Student: What is the target, and where is its site?

Tutor: It is a DUF2267 domain-containing protein from Corynebacterium, possibly just one domain. The site is mostly helical, with a hydrophobic patch beside charged side chains.

Student: The target sequence is MSDLKAILNDPTRDAVVGDLTNLANETVSNQSGVTGMAIKGAVGAATRVDDDALRKGINQLLPNIVEELTPHWDKYQSGGDKDSFGAYLAANEDEVTDSVLKIGDSFADRAPAAVGKVYSSLRGKVGKIVAPVLPEFGDIVERHAKS

The starting antibody Fv is VH: QVQLQESGPGLVAPSQSLSITCTVSGFSLSYEIINWVRQPPGKGLEWLGMIIWKDRTYYNSALKSRLSISKDNSKSQVFLKMNSLHTDDTARYYCAREDDGVLEYWGQGTTVTVSS VL: DIVLTQSPASLSASVGETVTITCRASGNSGISMAWYQQKQGKSPQLLVYYTKYLADGVPSRFSGSGSGTQYSLKINSLQPDDFGSYYCQHGVIDYTFGGGTKLEIK

This is the structural model for those sequences.
């Protein structure tokens, strides 16, 4: 069984963070309505302070992401029948949403007040935001975990 | 259906404390953001403060020393306390649920008169 | 702290006229502006969010615009139901309202 912690080491870490940053930018650009405007506003505010803010944030969170994904990764590897890790995550989206919420809660505890406030308004919507991106997210992780 | 309803003391003497309760229904308070806003008679809206996730609170800086916001999730209630009342604190007091940075759902408000 | 200066403080207009209400921020926050309508004896209602988007059920004769420190609410072809008070608002954890504009029938 592959250890997901291997992606935390360079040069793999840089490549994973790059791919996840691209996915995050794509996810943000696809948001619409009042929720989408709030997300785009928060990202824009962070980027005005530091144009590399999204990549740095993902790199900072990657250890938490690995920690929360490891139980899912281990089940996926031991179960044997899924097309990909992305397909596995999509088939188990309720449990994966719980893992995403743990990551988000941990981030918001350390975040500036305005970011924590935006997270509070989004927390109930995380499942709907995340579900469409789970296939690509899991495929990114698996591709790098096997390299 | 999201609903908010304020209840307060009506008449309060100067130098005393004000306590107002916002009772909510149609949603869980756990992760929702509740704001307090007041409106003196014939005047405009004044934001007082908010309570967000993990009971974090933020207040109007001019009033911060006199304000306290708290909640009880099991009772579906949010509380506003204001100390050291002045007659200028006479107003209609509203609670409002914030969605995505805007105050989308408002209570009817409750009038508080500060008078000797 | 950002101060919002609304003008005019009051305005008289006839049904069918077009009016513009302005809101000036004391500094460029980069934060979107919201607008609220309050009819006499009623709670405020959201009208415009993120500077230019209409809340659900708001007629298209309302429009919001602005950037930086200057923001406007325009009401084309006033209807009897449009008379009342209008407030701009901005902030994230430190909300502030403009002083309000009372729109009265002439």
């Amino acid at each position: 069984m592959s250890d997901l912690k291997a992606i935390l080491n360079d040069p793999t870490r840089d490549a994973v963070v790059g791919d996840l940053t691209n996915l995050a930018n794509e996810t943000v650009s696809n948001q619409s309505g009042v929720t989408g405007m709030a997300i785009k506003g928060a990202v824009g505010a962070a980027t005005r302070v530091d144009d590399d803010a999204l990549r740095k944030g993902i790199n900072q969170l990657l250890p938490n992401i690995v920690e929360e994904l490891t139980p899912h990764w281990d089940k996926y590897q031991s179960g044997g029948d899924k097309d990909s890790f992305g397909a596995y995550l999509a088939a188990n989206e309720d449990e994966v949403t719980d893992s995403v919420l743990k990551i988000g809660d941990s981030f918001a505890d350390r975040a500036p007040a305005a970011v924590g406030k935006v997270y509070s308004s989004l927390r109930g919507k995380v499942g709907k935001i995340v579900a469409p991106v789970l296939p690509e997210f899991g495929d990114i992780v698996e591709r790098h975990a096997k390299s | 259906q999201v609903q908010l309803q304020e209840s307060g003391p009506g008449l309060v003497a100067p130098s005393q404390s004000l306590s107002i309760t916002c009772t909510v229904s149609g949603f869980s308070l756990s992760y929702e953001i509740i704001n307090w806003v007041r409106q003196p008679p014939g005047k405009g809206l004044e934001w007082l403060g908010m309570i967000i996730w993990k009971d974090r609170t933020y207040y109007n800086s001019a009033l911060k020393s006199r304000l306290s916001i708290s909640k009880d999730n099991s009772k579906s209630q949010v509380f506003l306390k204001m100390n050291s009342l002045h007659t200028d604190d006479t107003a209609r007091y509203y609670c409002a649920r914030e969605d995505d940075g805007v105050l989308e759902y408002w209570g009817q408000g409750t009038t508080v008169t500060v008078s000797s | 702290d950002i101060v919002l200066t609304q003008s005019p403080a009051s305005l008289s207009a006839s049904v069918g006229e077009t009016v513009t209400i302005t809101c000036r921020a004391s500094g460029n926050s980069g934060i979107s502006m919201a607008w609220y309508q309050q009819k006499q004896g009623k709670s405020p209602q959201l009208l415009v969010y993120y500077t230019k988007y209409l809340a659900d059920g708001v007629p298209s004769r309302f429009s919001g615009s602005g950037s930086g420190t200057q923001y406007s609410l325009k009401i084309n072809s006033l209807q009897p139901d449009d008379f009342g008070s209008y407030y701009c608002q901005h902030g994230v954890i430190d909300y502030t309202f403009g002083g309000g504009t009372k729109l009265e029938i002439k």

Tutor: Numbering runs sequentially along each chain. I call binder residues heavy or light; all others belong to the target. Every structure and binding effect here is a model prediction, not an experimental finding.

Student: What does the first round, heavy W53R + heavy D100F + light Y53N, do?

Tutor: It is predicted to improve binding and becomes the running best. In CDR-H3, heavy Asp100 touches Val34 and pairs with Lys125; phenylalanine gives up that salt bridge but nestles among Val34, Thr35, Ala38, Val118, Ser121, Leu122 and Lys125. In CDR-H2, heavy Arg53 trades much of tryptophan's packing for salt bridges to Asp105 and Asp109. Light Asn53 still touches Met37. The mutations arrive together, so none takes sole credit.

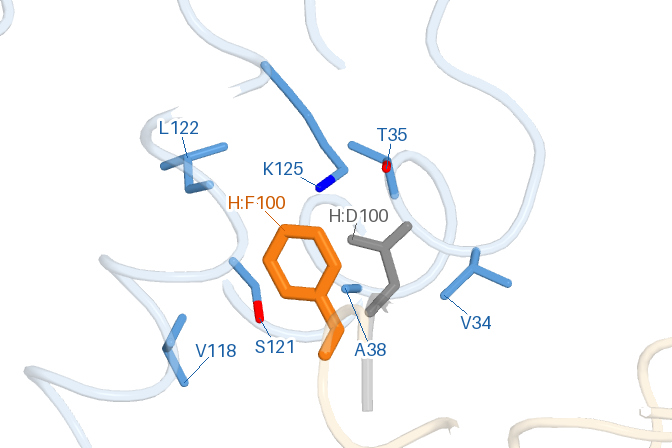
Heavy D100F among Val34, Ala38, Val118, Leu122 and Lys125, with the old side chain gray, the new one orange and target residues blue. Here and below, any dashes link polar atoms that lie close in one sampled model; the text counts only contacts that most of the models share.

Student: And heavy F100N?

Tutor: It comes out far behind in the prediction. The binder can no longer be placed reliably, suggesting that small, polar asparagine cannot replace the ring in this hydrophobic patch.

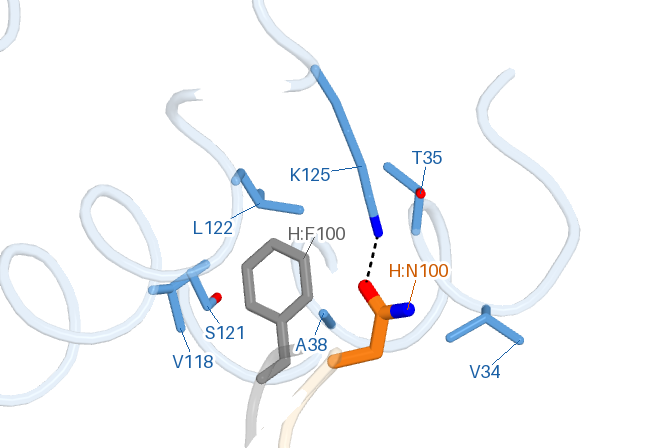
Heavy F100N with Val34, Ala38, Val118 and Leu122.

Student: What about light S29I + V92S + I93L?

Tutor: The set is predicted to be neutral and is not kept. Light position 29 makes no lasting contact either way. In CDR-L3, light Ser92 loses valine's contact with Ala114 but retains the backbone hydrogen bond to Lys117, while light Leu93 lies more snugly against that lysine. These changes may cancel.

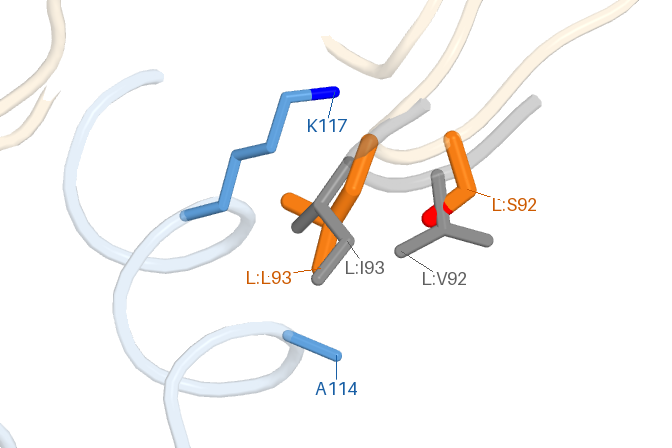
Light V92S + I93L near Ala114 and Lys117.

Student: How does heavy S30A fare?

Tutor: The predicted effect is negligible, so serine stays. Neither side chain at this CDR-H1 position steadily touches the target.

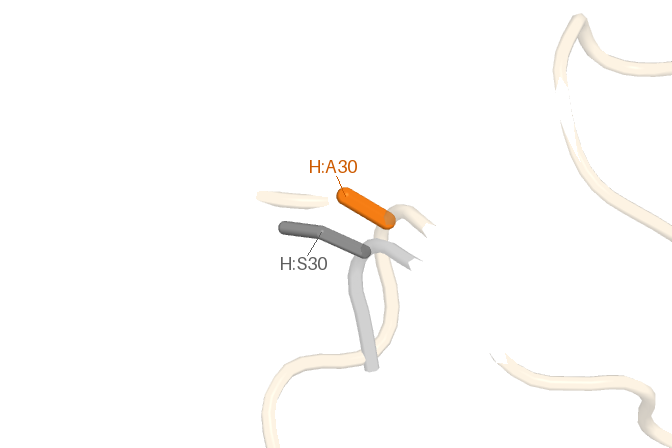
Heavy S30A, with no target residue close enough to draw.

Student: And its neighbor, heavy Y31R?

Tutor: That is predicted to impair binding. Tyrosine rests against Arg123; arginine gains a salt bridge to the target's Asp98 but brings positive charge close to Arg123. Repulsion may be the cost, along with heavy Phe100 losing touch with Val34 and Lys125.

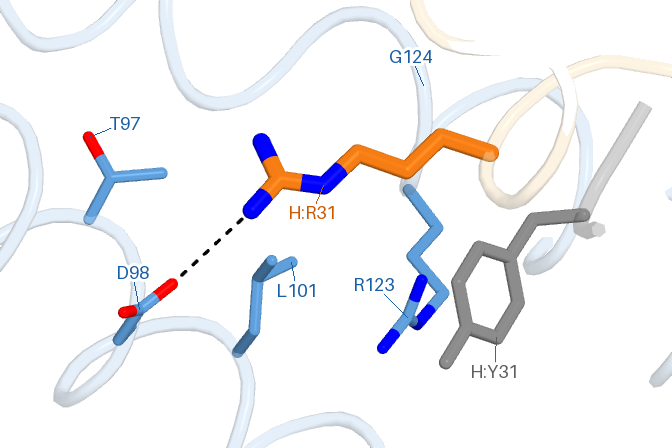
Heavy Y31R near the target's Asp98 and Arg123.

Student: What happens with heavy Y31R + Y58W + V102A?

Tutor: It is far inferior by the score, with no dependable placement. Besides repeating the arginine, it enlarges heavy Tyr58, which grazes Ala113, and shrinks heavy Val102, which touches Val34. Their shares cannot be separated.

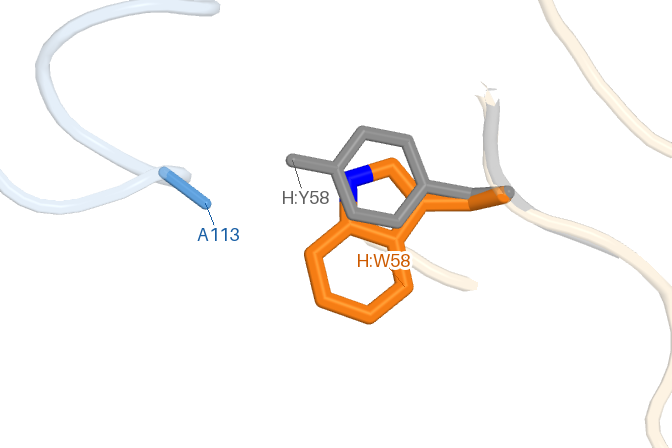
Heavy Y58W near Ala113, with the variant laid onto the earlier design's pose.

Student: And heavy R56G + E98V + V102K?

Tutor: The predicted effect is strongly negative, and the binding geometry is again uncertain. Heavy Arg56 only brushes Ala113, but heavy Glu98 forms a salt bridge with Lys117, and heavy Val102 meets Val34. Removing that acid and putting charge beside a hydrophobic residue could both hurt.

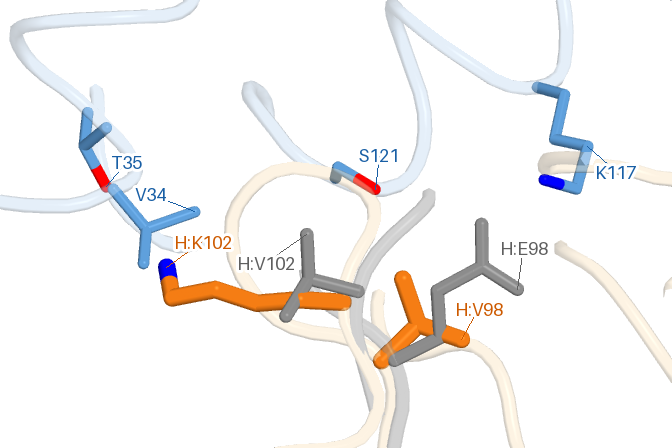
Heavy E98V + V102K near Val34 and Lys117, overlaid on the earlier design's pose.

Student: What does heavy M50E + heavy R53Q + light Y50W give?

Tutor: It comes out behind in the prediction. Heavy Glu50 turns methionine's contact with Lys117 into a salt bridge, and light Trp50 covers Met37 and Ala38 as tyrosine does. Heavy Gln53, however, exchanges the bridges to Asp105 and Asp109 for a hydrogen bond to Ser120, which may outweigh any gain.

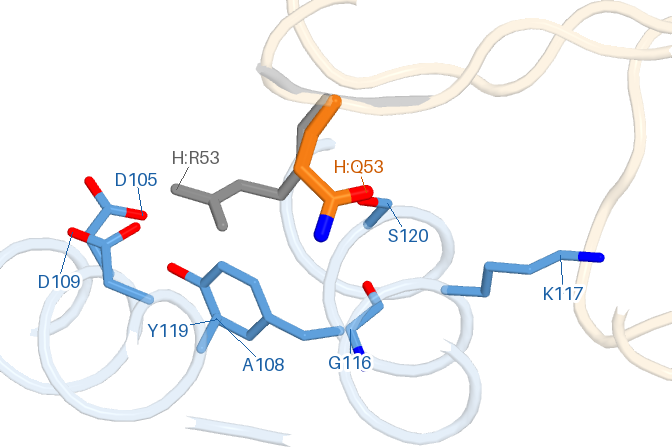
Heavy R53Q near Asp105, Asp109, Tyr119 and Ser120.

Student: How about heavy Y31D + heavy G101D + light V92S?

Tutor: This is predicted to be beneficial and becomes the running best. Heavy Asp31 replaces tyrosine's packing with a salt bridge to Arg123 and touches Gly124. Heavy Asp101 pairs with Lys117, which glycine scarcely reaches. Light Ser92 again keeps its backbone bond while losing Ala114, and elsewhere heavy Glu32 pairs with Lys125. Acids appear to suit this basic stretch.

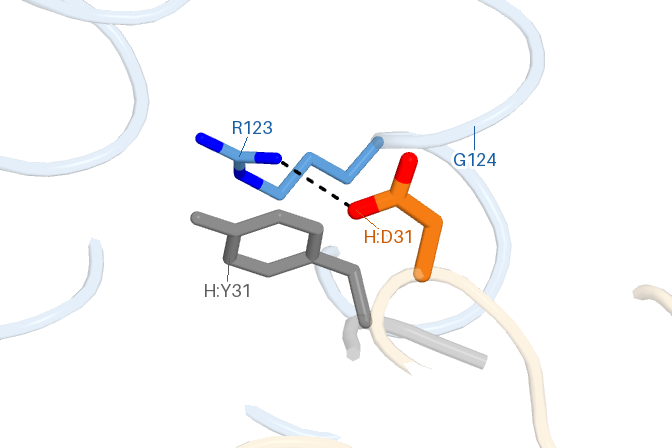
Heavy Y31D beside Arg123 and Gly124.

Student: What does heavy D101G do from there?

Tutor: It is predicted to impair binding severely. Its salt bridge to Lys117 disappears, and heavy Arg53 loses contact with Arg123. This lone reversal shows that the predicted gain depends heavily on that aspartate.

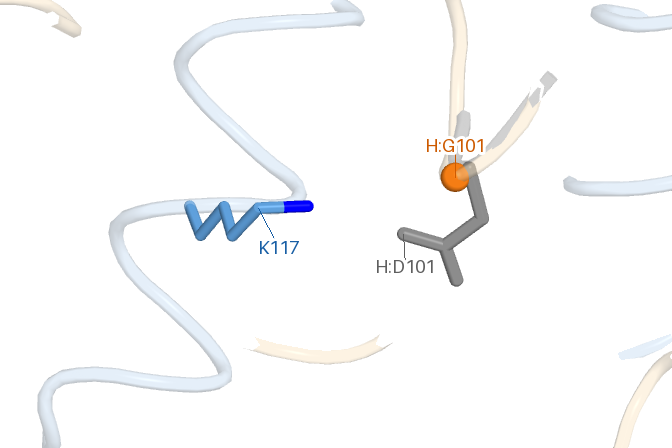
Heavy D101G beside Lys117.

Student: And heavy F100N on this running best?

Tutor: It is predicted to be strongly deleterious again. Without the ring against Thr35, Ala38 and Leu122, no trustworthy pose emerges. The added salt bridges apparently cannot substitute for it.

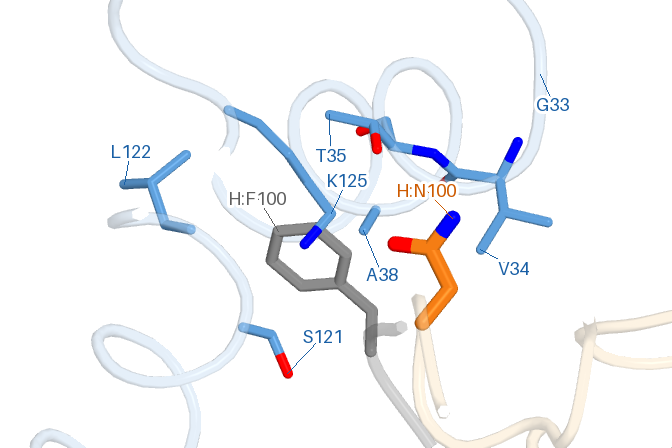
Heavy F100N near Thr35, Ala38 and Leu122, superimposed on the earlier design's pose.

Student: What about heavy E98Q + heavy D101A + light Y50F?

Tutor: It falls far behind in the prediction, with no reliable placement. Both heavy mutations remove acids that pair with Lys117, while light Tyr50, against Met37 and Ala38, loses only its hydroxyl. The lost charges are the likelier cause.

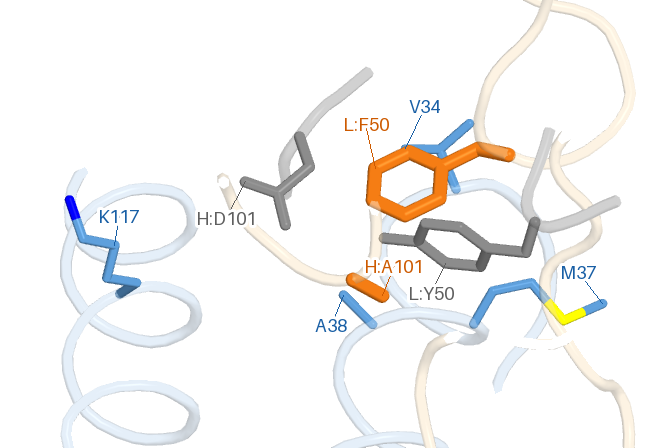
Light Y50F + heavy D101A near Met37, Ala38 and Lys117.

Student: And heavy I33E + M50Y + R53E?

Tutor: By the score, it is greatly inferior. Heavy Glu33 keeps isoleucine's contacts with Lys117 and Ser120 and adds hydrogen bonds to Ser120 and Ser121. Heavy Tyr50 touches Lys117 as methionine does. Heavy Glu53 bonds to Ser120 but forfeits the bridges to Asp105 and Asp109. Reversing charge near those acids plausibly hurts, as could burying heavy Glu33.

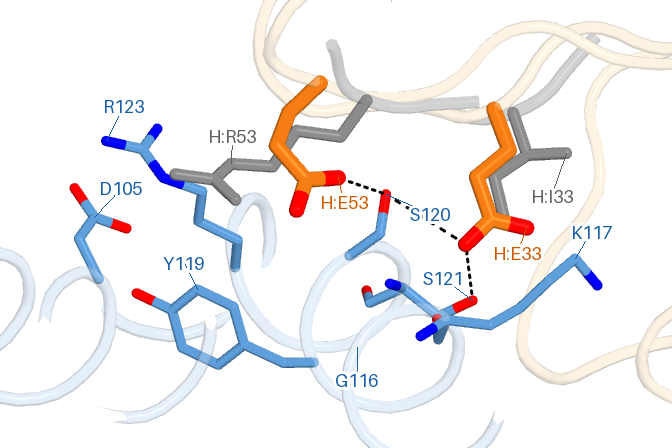
Heavy R53E + I33E near Asp105, Lys117, Ser120 and Ser121.

Student: How does light I93L do alone?

Tutor: The predicted effect is positive, and it becomes the running best. Isoleucine only skims Lys117, whereas leucine settles against both Lys117 and Ala113, perhaps because it branches farther from the backbone. Heavy Asp31 also gains a backbone hydrogen bond to Ser120. The same mutation belonged to a neutral set earlier, so context seems to matter.

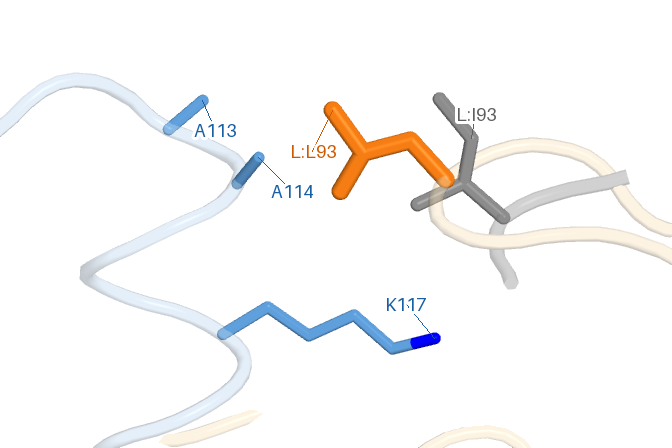
Light I93L beside Ala113, Ala114 and Lys117.

Student: And heavy I52E?

Tutor: It is predicted to be deleterious. Isoleucine lies against Lys117, but glutamate hydrogen-bonds to Ser120 instead of pairing with the lysine, and heavy Arg53 loses its bridge to Asp105. This CDR-H2 position seems better suited to nonpolar packing.

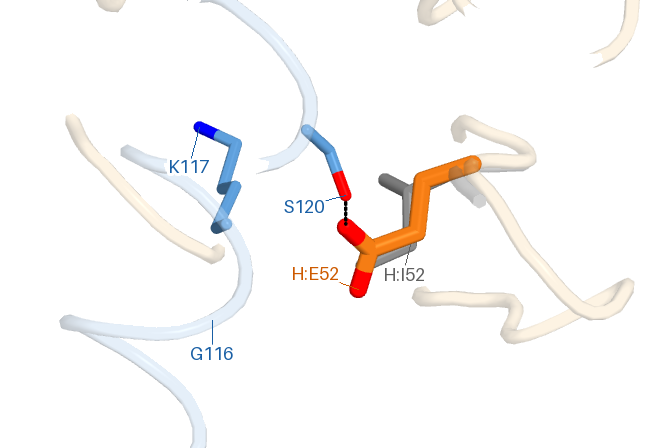
Heavy I52E near Lys117 and Ser120.

Student: What about heavy R97D?

Tutor: It comes out behind in the prediction. Heavy Arg97 sits near the like-charged Lys125, yet aspartate makes no stable target contact. The bridge from heavy Glu32 to Lys125 goes, as do backbone bonds from heavy Asp31 and heavy Arg53 to Ser120. The arginine may organize nearby loops, though the contacts do not establish that.

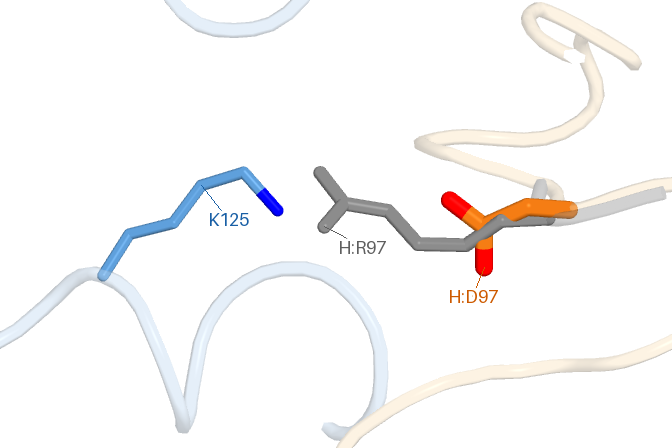
Heavy R97D near Lys125.

Student: Which design is best overall?

Tutor: The one carrying heavy Y31D + W53R + D100F + G101D and light Y53N + V92S + I93L. It is far superior to the start by the score, though its predicted interface is only moderately confident.

Its sequence is VH: QVQLQESGPGLVAPSQSLSITCTVSGFSLSDEIINWVRQPPGKGLEWLGMIIRKDRTYYNSALKSRLSISKDNSKSQVFLKMNSLHTDDTARYYCAREDFDVLEYWGQGTTVTVSS VL: DIVLTQSPASLSASVGETVTITCRASGNSGISMAWYQQKQGKSPQLLVYYTKNLADGVPSRFSGSGSGTQYSLKINSLQPDDFGSYYCQHGSLDYTFGGGTKLEIK

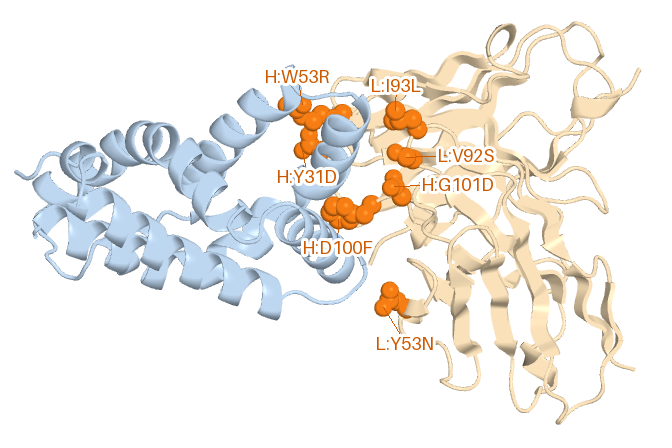
The whole final complex, with the target pale blue, the binder pale orange and side chains differing from the start as orange spheres.

Student: So what does this target want from a binder?

Tutor: The predictions favor a large hydrophobic ring at heavy 100, against the patch around Val34, Ala38 and Leu122, and an acid at heavy 101 for Lys117. These have the clearest support. They also favor nonpolar side chains at heavy 52 and light 93 against Lys117, and keeping heavy Arg97. Less directly, they support acids at heavy 98 for Lys117 and heavy 31 for Arg123, and arginine at heavy 53 for Asp105 and Asp109.

They disfavor a small polar residue at heavy 100, positive charge at heavy 31, and stripping the acids around Lys117. They also caution against adding an acid merely because a lysine is near, as at heavy 52 and 97.